# Changing a two-helix minibinder against a winged helix-turn-helix regulator

Target, a winged helix-turn-helix transcriptional regulator (possibly one domain of it) from a Chloroflexota bacterium: MKQPGREISLLFDLFVLNQRVRRLMAAALADVGLRADEYAVYSLLLEQAPLTASEMARRMGMPLTTVLDYLRVMDDRRHLRRERHPRDGRAQQLSLTMAGLTEQRRTNRAWEVMRVNLERSLPIPVKDVRRALQALDDAVVEALAKIEAEATGAG

Starting minibinder: NEEKIKKLKKELSELNKLFEKYFDELEEIEDSGDNPEEKKEIEKKLEKVHQEIGKVRQELRELQ

Folding the sequences together gives this model.
Amino acid sequence: MKQPGREISLLFDLFVLNQRVRRLMAAALADVGLRADEYAVYSLLLEQAPLTASEMARRMGMPLTTVLDYLRVMDDRRHLRRERHPRDGRAQQLSLTMAGLTEQRRTNRAWEVMRVNLERSLPIPVKDVRRALQALDDAVVEALAKIEAEATGAG
Amino acid sequence: NEEKIKKLKKELSELNKLFEKYFDELEEIEDSGDNPEEKKEIEKKLEKVHQEIGKVRQELRELQ
């Protein structure tokens, strides 16, 4: 029997779903060399390199210090290529080495197996799920705006 | 220069297709077993295409 709070609260369902998605990603990547967060960083470079660290931080929505921590690990792995920026000699442009590309691709294969299997398990079309998620996202944005306006006393 | 941007975007699209092709070939070699010379050749092609993609991306950013 389902818990009453779970069936009543959409936000609780989202919390539980998020925990389960994190577990799925960790399980899918258990035998490859990158975690899901690392995979996102490598994938950004694959798709958009060359980039500076500042550009990476901006595009990923994370602090520069966090990006630099990922880059340090990638340096230690010899997965990162650094070249002088053509317009700003103080900045370095970043891309993946062949070893980094290989690691990203190995992880991508595991990721794609997970993604395909997950999407095949959906009882409704992927497009309908995406539509529902977008509607929820829109509602969350609106709710946040209202709360933040009330917190400032705008009223 | 609109015509140069259009030309570079077309070149980038073709390079991305070539990159995907070479990764598919590398995957086939790895799945079929040991062939170190064939793997090395494909990796060399991949590295060259990856560098070319980077050059084209940089040129596009400078024009836009």
């Amino acid at each position: 029997m389902k818990q009453p709070g779970r069936e009543i609260s959409l936000l609780f369902d989202l919390f539980v779903l998020n925990q389960r998605v994190r577990r799925l990603m960790a399980a899918a990547l258990a035998d490859v060399g990158l975690r899901a967060d690392e995979y996102a960083v490598y994938s950004l470079l694959l798709e958009q390199a060359p980039l500076t660290a500042s550009e990476m931080a901006r595009r990923m929505g994370m602090p520069l210090t966090t990006v630099l921590d990922y880059l340090r690990v990638m340096d230690d792995r010899r997965h990162l290529r650094r070249e002088r920026h053509p317009r700003d000699g103080r900045a370095q442009q970043l891309s993946l080495t062949m070893a980094g590309l290989t690691e990203q691709r190995r992880t991508n294969r595991a990721w794609e197996v997970m993604r395909v299997n997950l999407e095949r398990s959906l009882p409704i079309p992927v497009k309908d799920v995406r539509r529902a998620l977008q509607a929820l996202d829109d509602a969350v944005v609106e709710a946040l705006a209202k709360i933040e306006a009330e917190a400032t006393g705008a009223g | 220069n609109e015509e140069k941007i259009k030309k570079l975007k077309k070149e980038l699209s073709e390079l991305n297709k070539l990159f995907e092709k070479y990764f598919d070939e590398l995957e086939e070699i790895e799945d079929s077993g040991d062939n170190p010379e064939e793997k090395k050749e494909i990796e060399k092609k991949l590295e060259k295409v990856h560098q070319e993609i980077g050059k084209v991306r940089q040129e596009l950013r400078e024009l836009q």

The site comprised the target's helical stretch Leu45–Gln48, the following loop, strand residues including Gln93 and Leu96, and a helix running from Met98 to Arg109. All structures and outcomes here are model predictions, untested by experiment. Each variant was compared with the template, the best design up to that point, and every change was in the binder.

## 1. Phe23→Gln + Arg57→Leu + Arg61→Tyr

Phe23, in helix 1, lay against target Arg105, while both arginines, in helix 2, hydrogen-bonded to the target's backbone between Leu46 and Pro50. Computed binding went down sharply, and no reliable pose emerged. Losing the arginines' hydrogen bonds may have mattered, though no change was isolated.

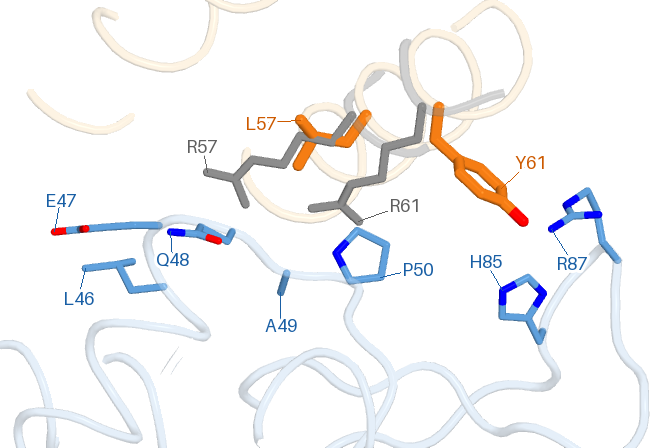
Arg61→Tyr and Arg57→Leu overlaid on the template's pose near target Leu46–Pro50, with old side chains gray, new ones orange and target residues blue. Only one of the repeated predictions is pictured each time, with dashes for its possible hydrogen bonds; some don't hold up in repeat predictions, and the text doesn't count them.

## 2. Glu27→Gly + Leu46→Gln

Glu27 formed a salt bridge with target Arg105, and binder Leu46 touched target Met98. The pair was computed to be very unfavorable, leaving the binder's placement uncertain. Glycine removes the charge and can loosen a helix, while glutamine makes a greasy contact polar; either could have been responsible.

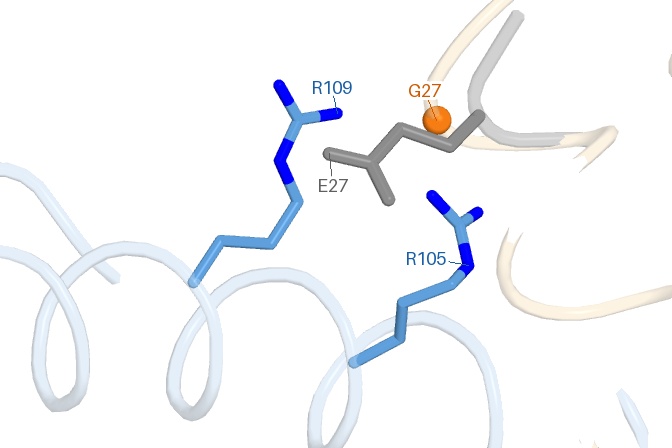
Glu27→Gly beside target Arg105 and Arg109.

## 3. Phe19→Tyr

Phe19, in helix 1, rested on target Leu46. This variant was a better predicted binder and became the template. Tyr19 also reached target Leu101, and the salt bridges rearranged: Glu20 and Asp24 engaged target Arg105, Glu30 released it, and Glu27 added target Arg109. The hydroxyl had no evident partner, so the gain may have come from reseating the helix.

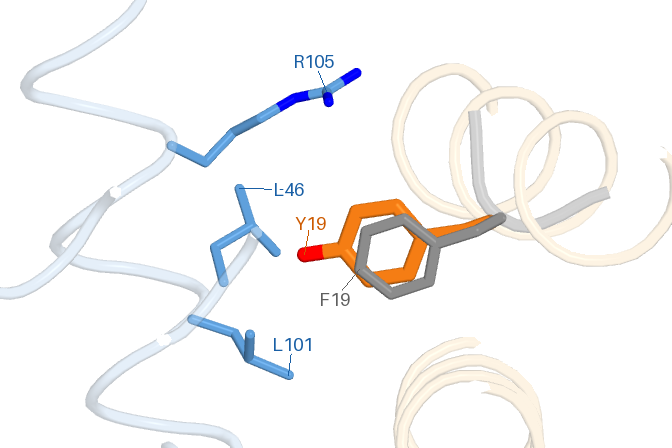
Phe19→Tyr with target Leu46, Leu101 and Arg105.

## 4. Arg57→Leu

Arg57 hydrogen-bonded to the backbone of target Leu46, Glu47 and Ala49. On its own, the change was expected to hurt badly, and the model found no dependable pose. Carbonyls exposed at the end of a helix favor hydrogen-bond donors, and leucine's side chain has none, which probably explains the loss.

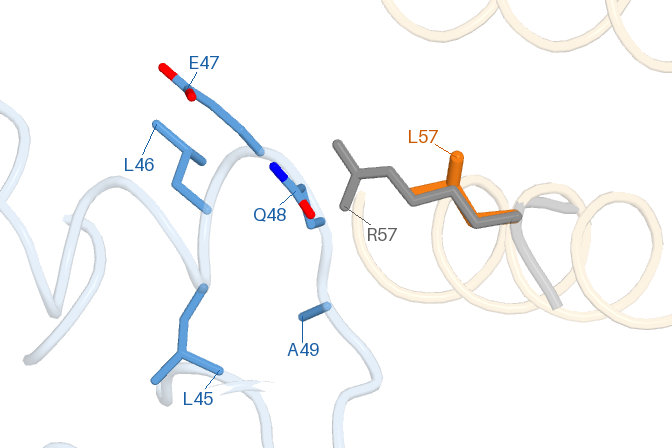
Arg57→Leu overlaid on the template's pose beside target Leu45–Ala49.

## 5. Glu43→Gly + Gly54→Ala + Glu62→Tyr

Along helix 2, Glu43 touched target Met98, Gly54 grazed target Ala49 and Pro50, and Glu62 paired with target Arg87. Computed binding fell a long way. Gly43 hardly reached the methionine, Tyr62 found no lasting partner, and Arg57 lost its bond to target Ala49. Ala54 added little contact, and the damage could have been shared.

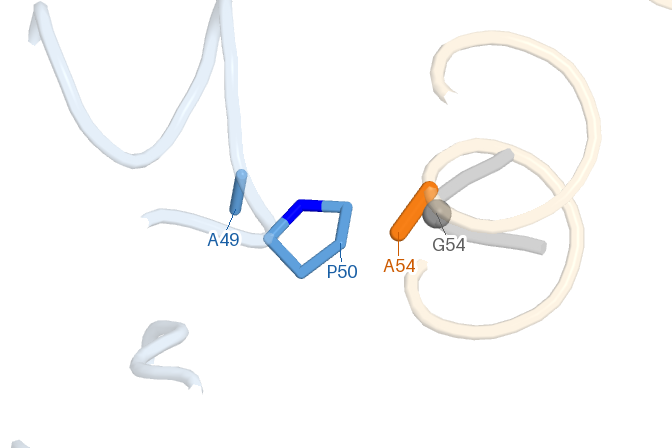
Gly54→Ala facing target Ala49 and Pro50.

## 6. Glu27→Trp + Gln58→Asp

Glu27 bridged target Arg105 and Arg109, and Gln58, in helix 2, hydrogen-bonded to target Gln93. The result was a much poorer predicted binder with no trustworthy pose. Tryptophan cannot form salt bridges, but the shorter, charged Asp58 may also have contributed.

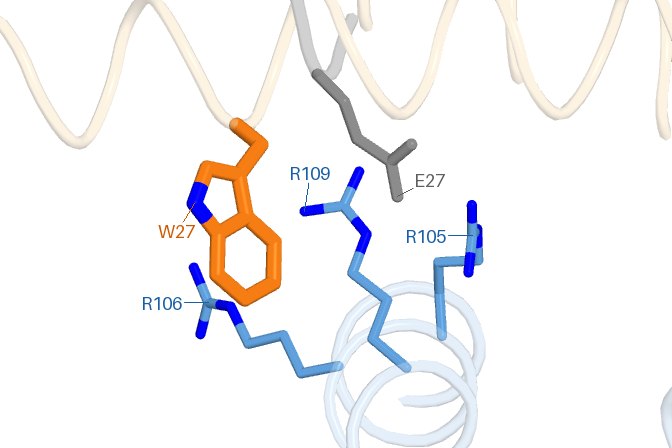
Glu27→Trp near target Arg105, Arg106 and Arg109.

## 7. Asp24→Ala + His50→Tyr

Asp24 paired with target Arg105, and His50, midway along helix 2, touched target Leu101. Computed binding went up, and both changes entered the template. Tyr50 nestled against target Leu46, Ser95, Leu96 and Leu101 and hydrogen-bonded to the backbone of target Leu45 and Leu96. Ala24 only brushed the arginine, making tyrosine the likelier source of the gain, though it was not introduced alone.

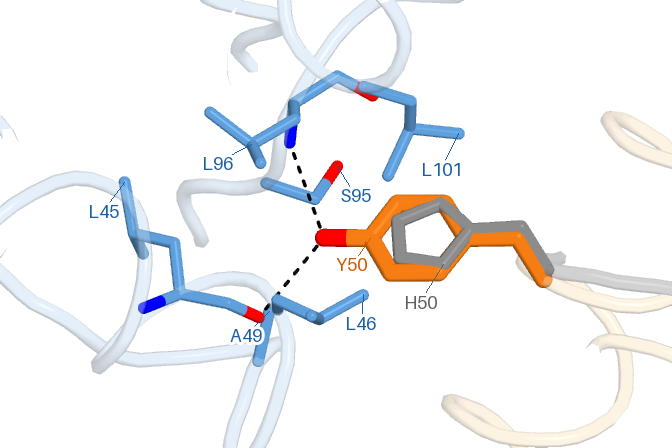
His50→Tyr among target Leu45, Leu46, Ser95, Leu96 and Leu101.

## 8. Glu20→Thr

Glu20, in helix 1, held a salt bridge to target Arg105. The change was computed to be unfavorable. Thr20 made no stable contact, and Glu27 also lost that arginine. Leu26 and Glu30 took it up, while Asp31 paired with target Arg109. This shift of contacts toward the end of helix 1 apparently did not compensate.

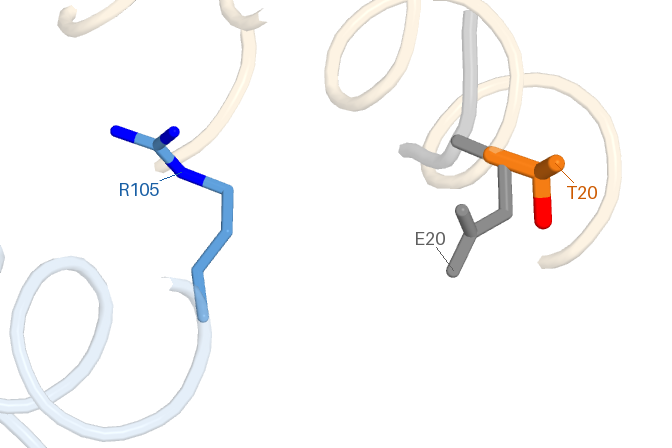
Glu20→Thr near target Arg105.

## 9. Tyr50→Leu

Tyr50 sat among the target's leucines, bonded to the backbone of Leu45 and Leu96. Replacing it gave a far poorer predicted binder. Leu50 scarcely reached target Leu46 and Leu101, and the hydrogen bonds vanished. Hydrophobicity alone seemed insufficient without tyrosine's length and polar tip.

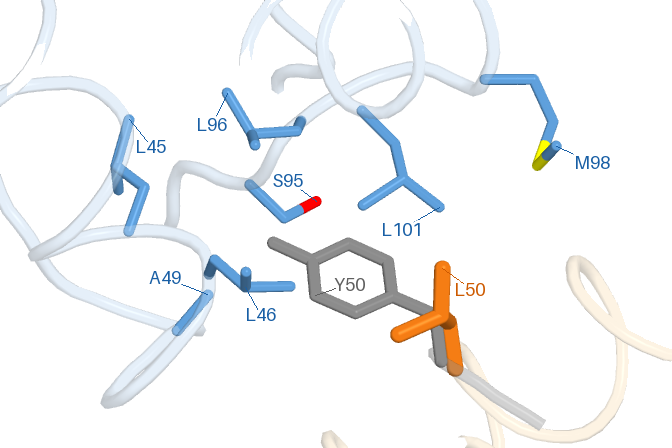
Tyr50→Leu with target Leu45, Leu46, Leu96 and Leu101.

## 10. Glu20→Asp + Glu47→Met + Lys55→Ala

Glu20 paired with target Arg105, binder Glu47 skimmed target Met98, and Lys55 had no regular partner. Together the changes were expected to hurt. Met47 packed against target Thr97 and Met98, but Asp20 missed the arginine and Ala55 remained unengaged. Helix 1 contacts shifted much as in variant 8, perhaps outweighing the new packing.

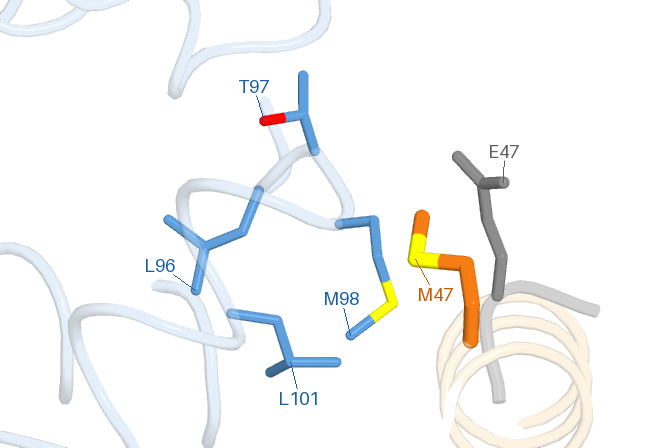
Glu47→Met beside target Thr97 and Met98.

## 11. Glu27→Leu + Gln58→Arg

Glu27 paired with target Arg105 and Arg109, and Gln58 bonded to target Gln93. Computed binding dropped steeply. Arg58 kept the hydrogen bond, and Leu27 touched both arginines without balancing their charge. The lost salt bridges were a plausible cause, as was the extra positive charge facing an arginine-rich target.

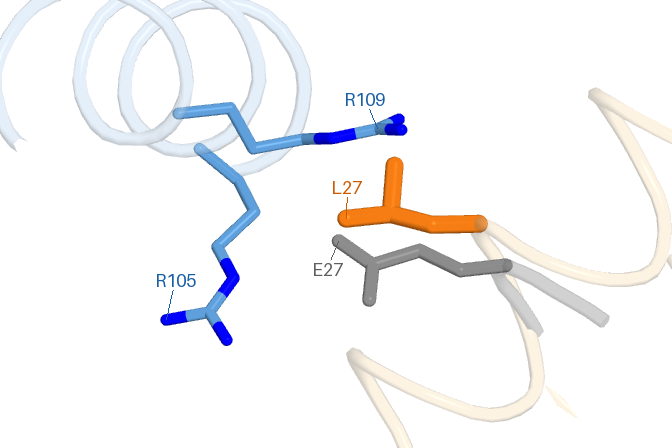
Glu27→Leu against target Arg105 and Arg109.

## 12. Glu43→Phe + Arg61→Met

Glu43 contacted target Met98. Arg61 bonded to the backbone of target Gln48 and Pro50, despite lying near the like-charged target Arg59. This combination was computed to be strongly unfavorable. Phe43 kept the methionine contact, whereas Met61 merely grazed target Glu55. The backbone bonds may have been worth more than any relief from repulsion.

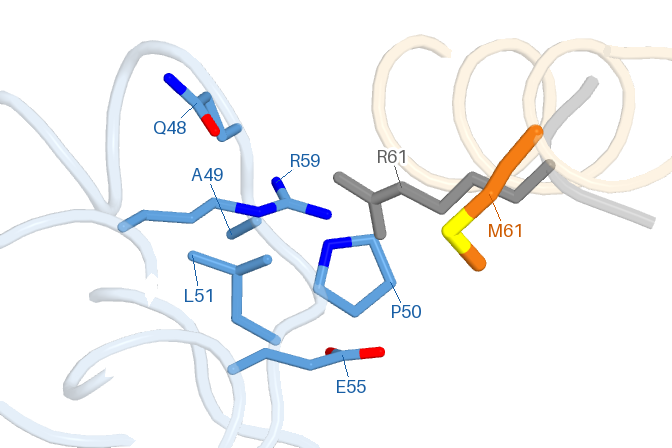
Arg61→Met near target Gln48, Pro50, Glu55 and Arg59.

## 13. Glu20→Asp + Arg57→Leu + Arg61→Leu

Glu20 held target Arg105, and the two binder arginines gripped the target's Leu46–Pro50 backbone. The variant was a much poorer predicted binder and could not be placed reliably. Leu57 had done the same alone, so the other changes' effects were hidden.

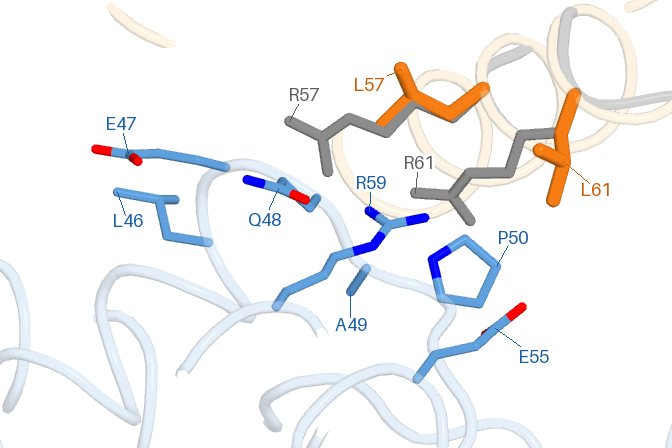
Arg57→Leu and Arg61→Leu overlaid on the template's pose along target Leu46–Pro50.

## 14. Phe23→Tyr + Glu27→Ile + Arg61→Ala

Phe23 lay on target Leu101 and Arg105, Glu27 bridged target Arg105 and Arg109, and Arg61 bonded to the target's backbone. Computed binding went far down. Tyr23 gave up the leucine and hydrogen-bonded to target Asn108, Ile27 offered only packing, and Ala61 lost touch. Glu20's bridge also broke, so several losses probably added up.

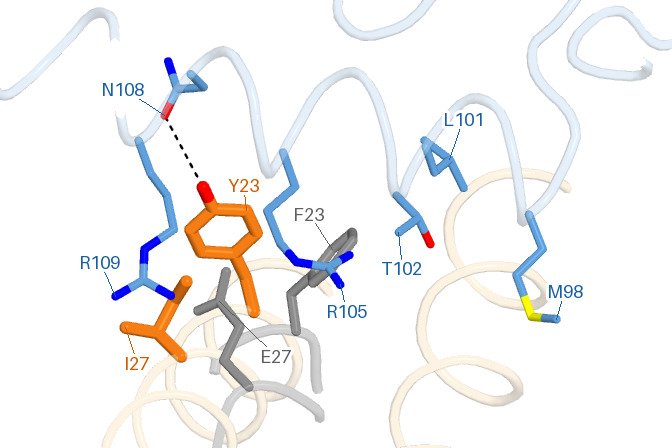
Phe23→Tyr and Glu27→Ile near target Leu101, Arg105, Asn108 and Arg109.

## 15. Glu20→Met + Phe23→Trp

Glu20 and Phe23 both contacted target Arg105, and the ring also touched target Leu101. Computed binding was essentially unchanged, and the template stayed. Met20 hardly met the arginine, while Trp23 extended its packing to target Met98 and Thr102. The broader ring may have offset the missing salt bridge.

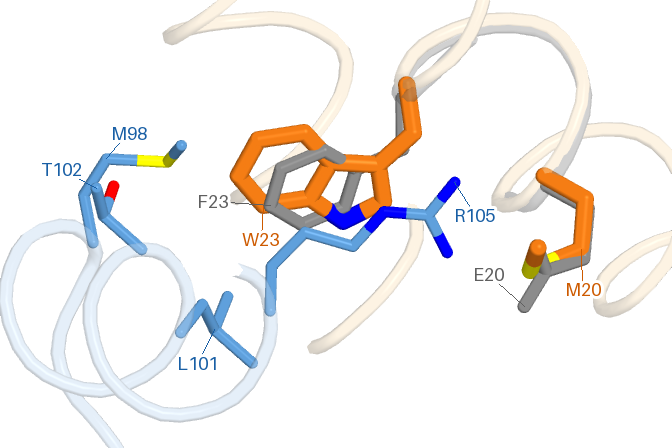
Phe23→Trp and Glu20→Met with target Met98, Leu101, Thr102 and Arg105.

## 16. Glu20→Asp + Leu46→Val + Arg57→Asn

Glu20 paired with target Arg105, binder Leu46 touched target Met98, and Arg57 bonded to the backbone of target Leu46, Glu47 and Ala49. The set was expected to help, and all three changes were carried forward.

Asp20 kept the bridge this time, and Val46 kept the methionine contact. Asn57 still bonded to the backbone of target Glu47 and Ala49, suggesting that this position needed a donor more than a charge. Phe23 gained target Met98 and Thr102, though Gln58 lost its hydrogen bond. Closer seating could explain the gain, but no single change could be credited.

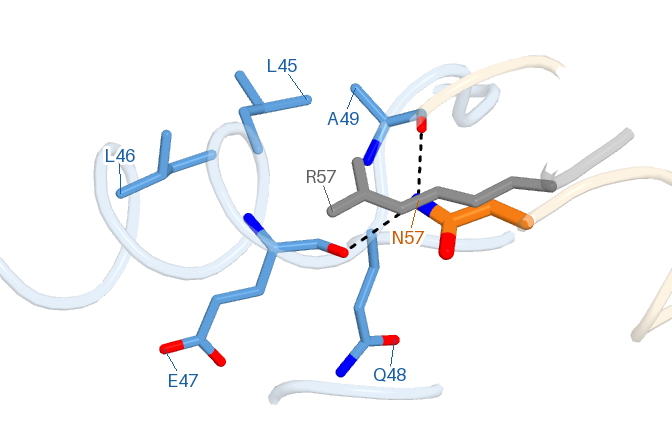
Arg57→Asn beside target Leu45–Ala49.

## 17. Phe23→Tyr + Glu43→Asp

Phe23 covered target Met98, Leu101, Thr102 and Arg105, and Glu43 also touched the methionine. This made a poorer predicted binder. Asp43 kept its contact, but Tyr23 moved toward target Asn108, hydrogen-bonding to it and to the Arg105 backbone. Asp20's bridge broke. As in variant 14, the hydroxyl may have drawn the ring off its hydrophobic patch.

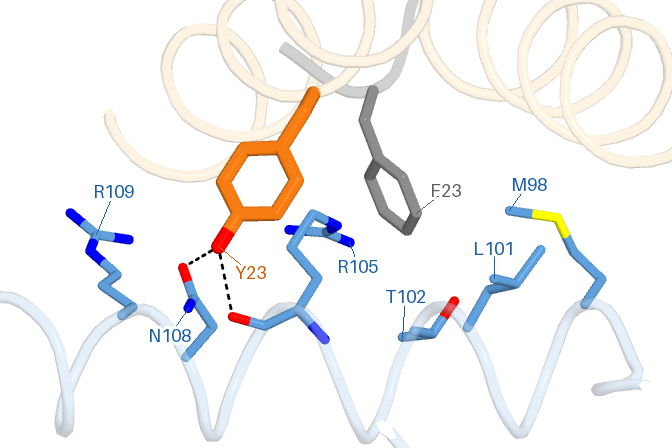
Phe23→Tyr with target Met98, Leu101, Arg105 and Asn108.

## 18. Ala24→Ile + Leu26→Ala + Glu27→Pro

Ala24 and Leu26 lightly touched target Arg105 and Met98, respectively, and Glu27 paired with that arginine. The changes were computed to be unfavorable. Ile24 leaned on the arginine, but Ala26 and Pro27 had no lasting contacts, and Asp20 lost its bridge. Proline may have distorted the helix as well as removing an acid.

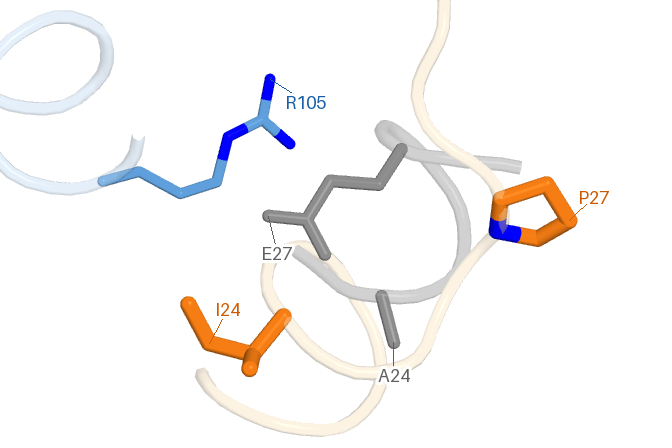
Glu27→Pro and Ala24→Ile near target Arg105, with the template overlaid on the variant's pose.

## 19. Phe23→Glu

Phe23 spanned the target's patch from Met98 to Arg105. With glutamate there, computed binding went down. Glu23 paired with the arginine, but Asp20 and Glu27 stopped doing so, and the packing on target Met98, Leu101 and Thr102 disappeared. Another acid was apparently no substitute for the ring.

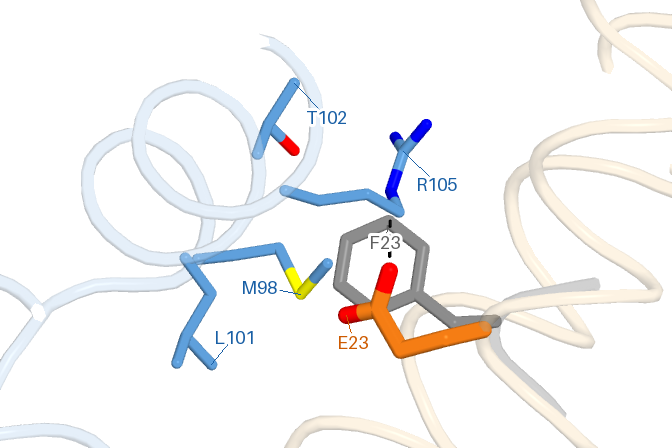
Phe23→Glu facing target Met98, Leu101, Thr102 and Arg105.

## The best design and what the target wants

Variant 16 was the best overall, a far better predicted binder than the start, with a confidently modelled interface. It carried Phe19→Tyr + Glu20→Asp + Asp24→Ala + Leu46→Val + His50→Tyr + Arg57→Asn.

Final sequence: NEEKIKKLKKELSELNKLYDKYFAELEEIEDSGDNPEEKKEIEKKVEKVYQEIGKVNQELRELQ

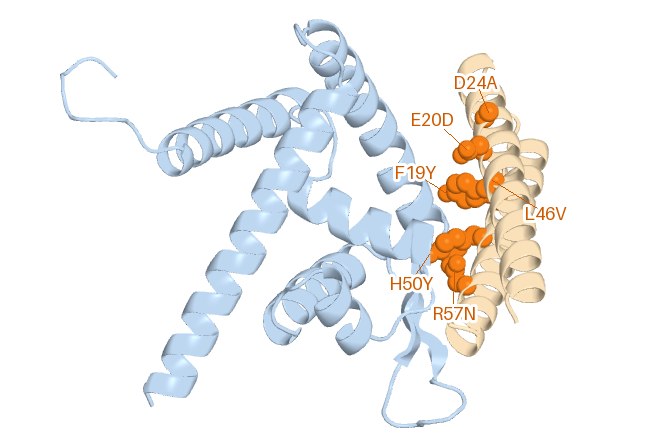
The final complex, with the target pale blue, the binder pale orange and side chains that differ from the start as orange spheres.

The predictions favored aromatic residues over the target's hydrophobic surface: Tyr19 on target Leu46 and Leu101, Phe23 on the target's Met98–Arg105 patch, and Tyr50 combining packing with backbone hydrogen bonds. Leucine or valine at binder position 46 supplied further contact with target Met98.

Around this core, they favored acids at positions 20 and 27 for target Arg105, although Asp24 could be given up. Backbone hydrogen bonds from asparagine or arginine at 57 and arginine at 61 held the other end of the interface. The evidence for 27 and 61 came only from combined changes.

The clearest things to avoid were leucine at 50 or 57, threonine at 20 and glutamate at 23. More tentatively, the predictions argued against tyrosine at 23 and against shifting the target Arg105 salt bridge toward binder Glu30.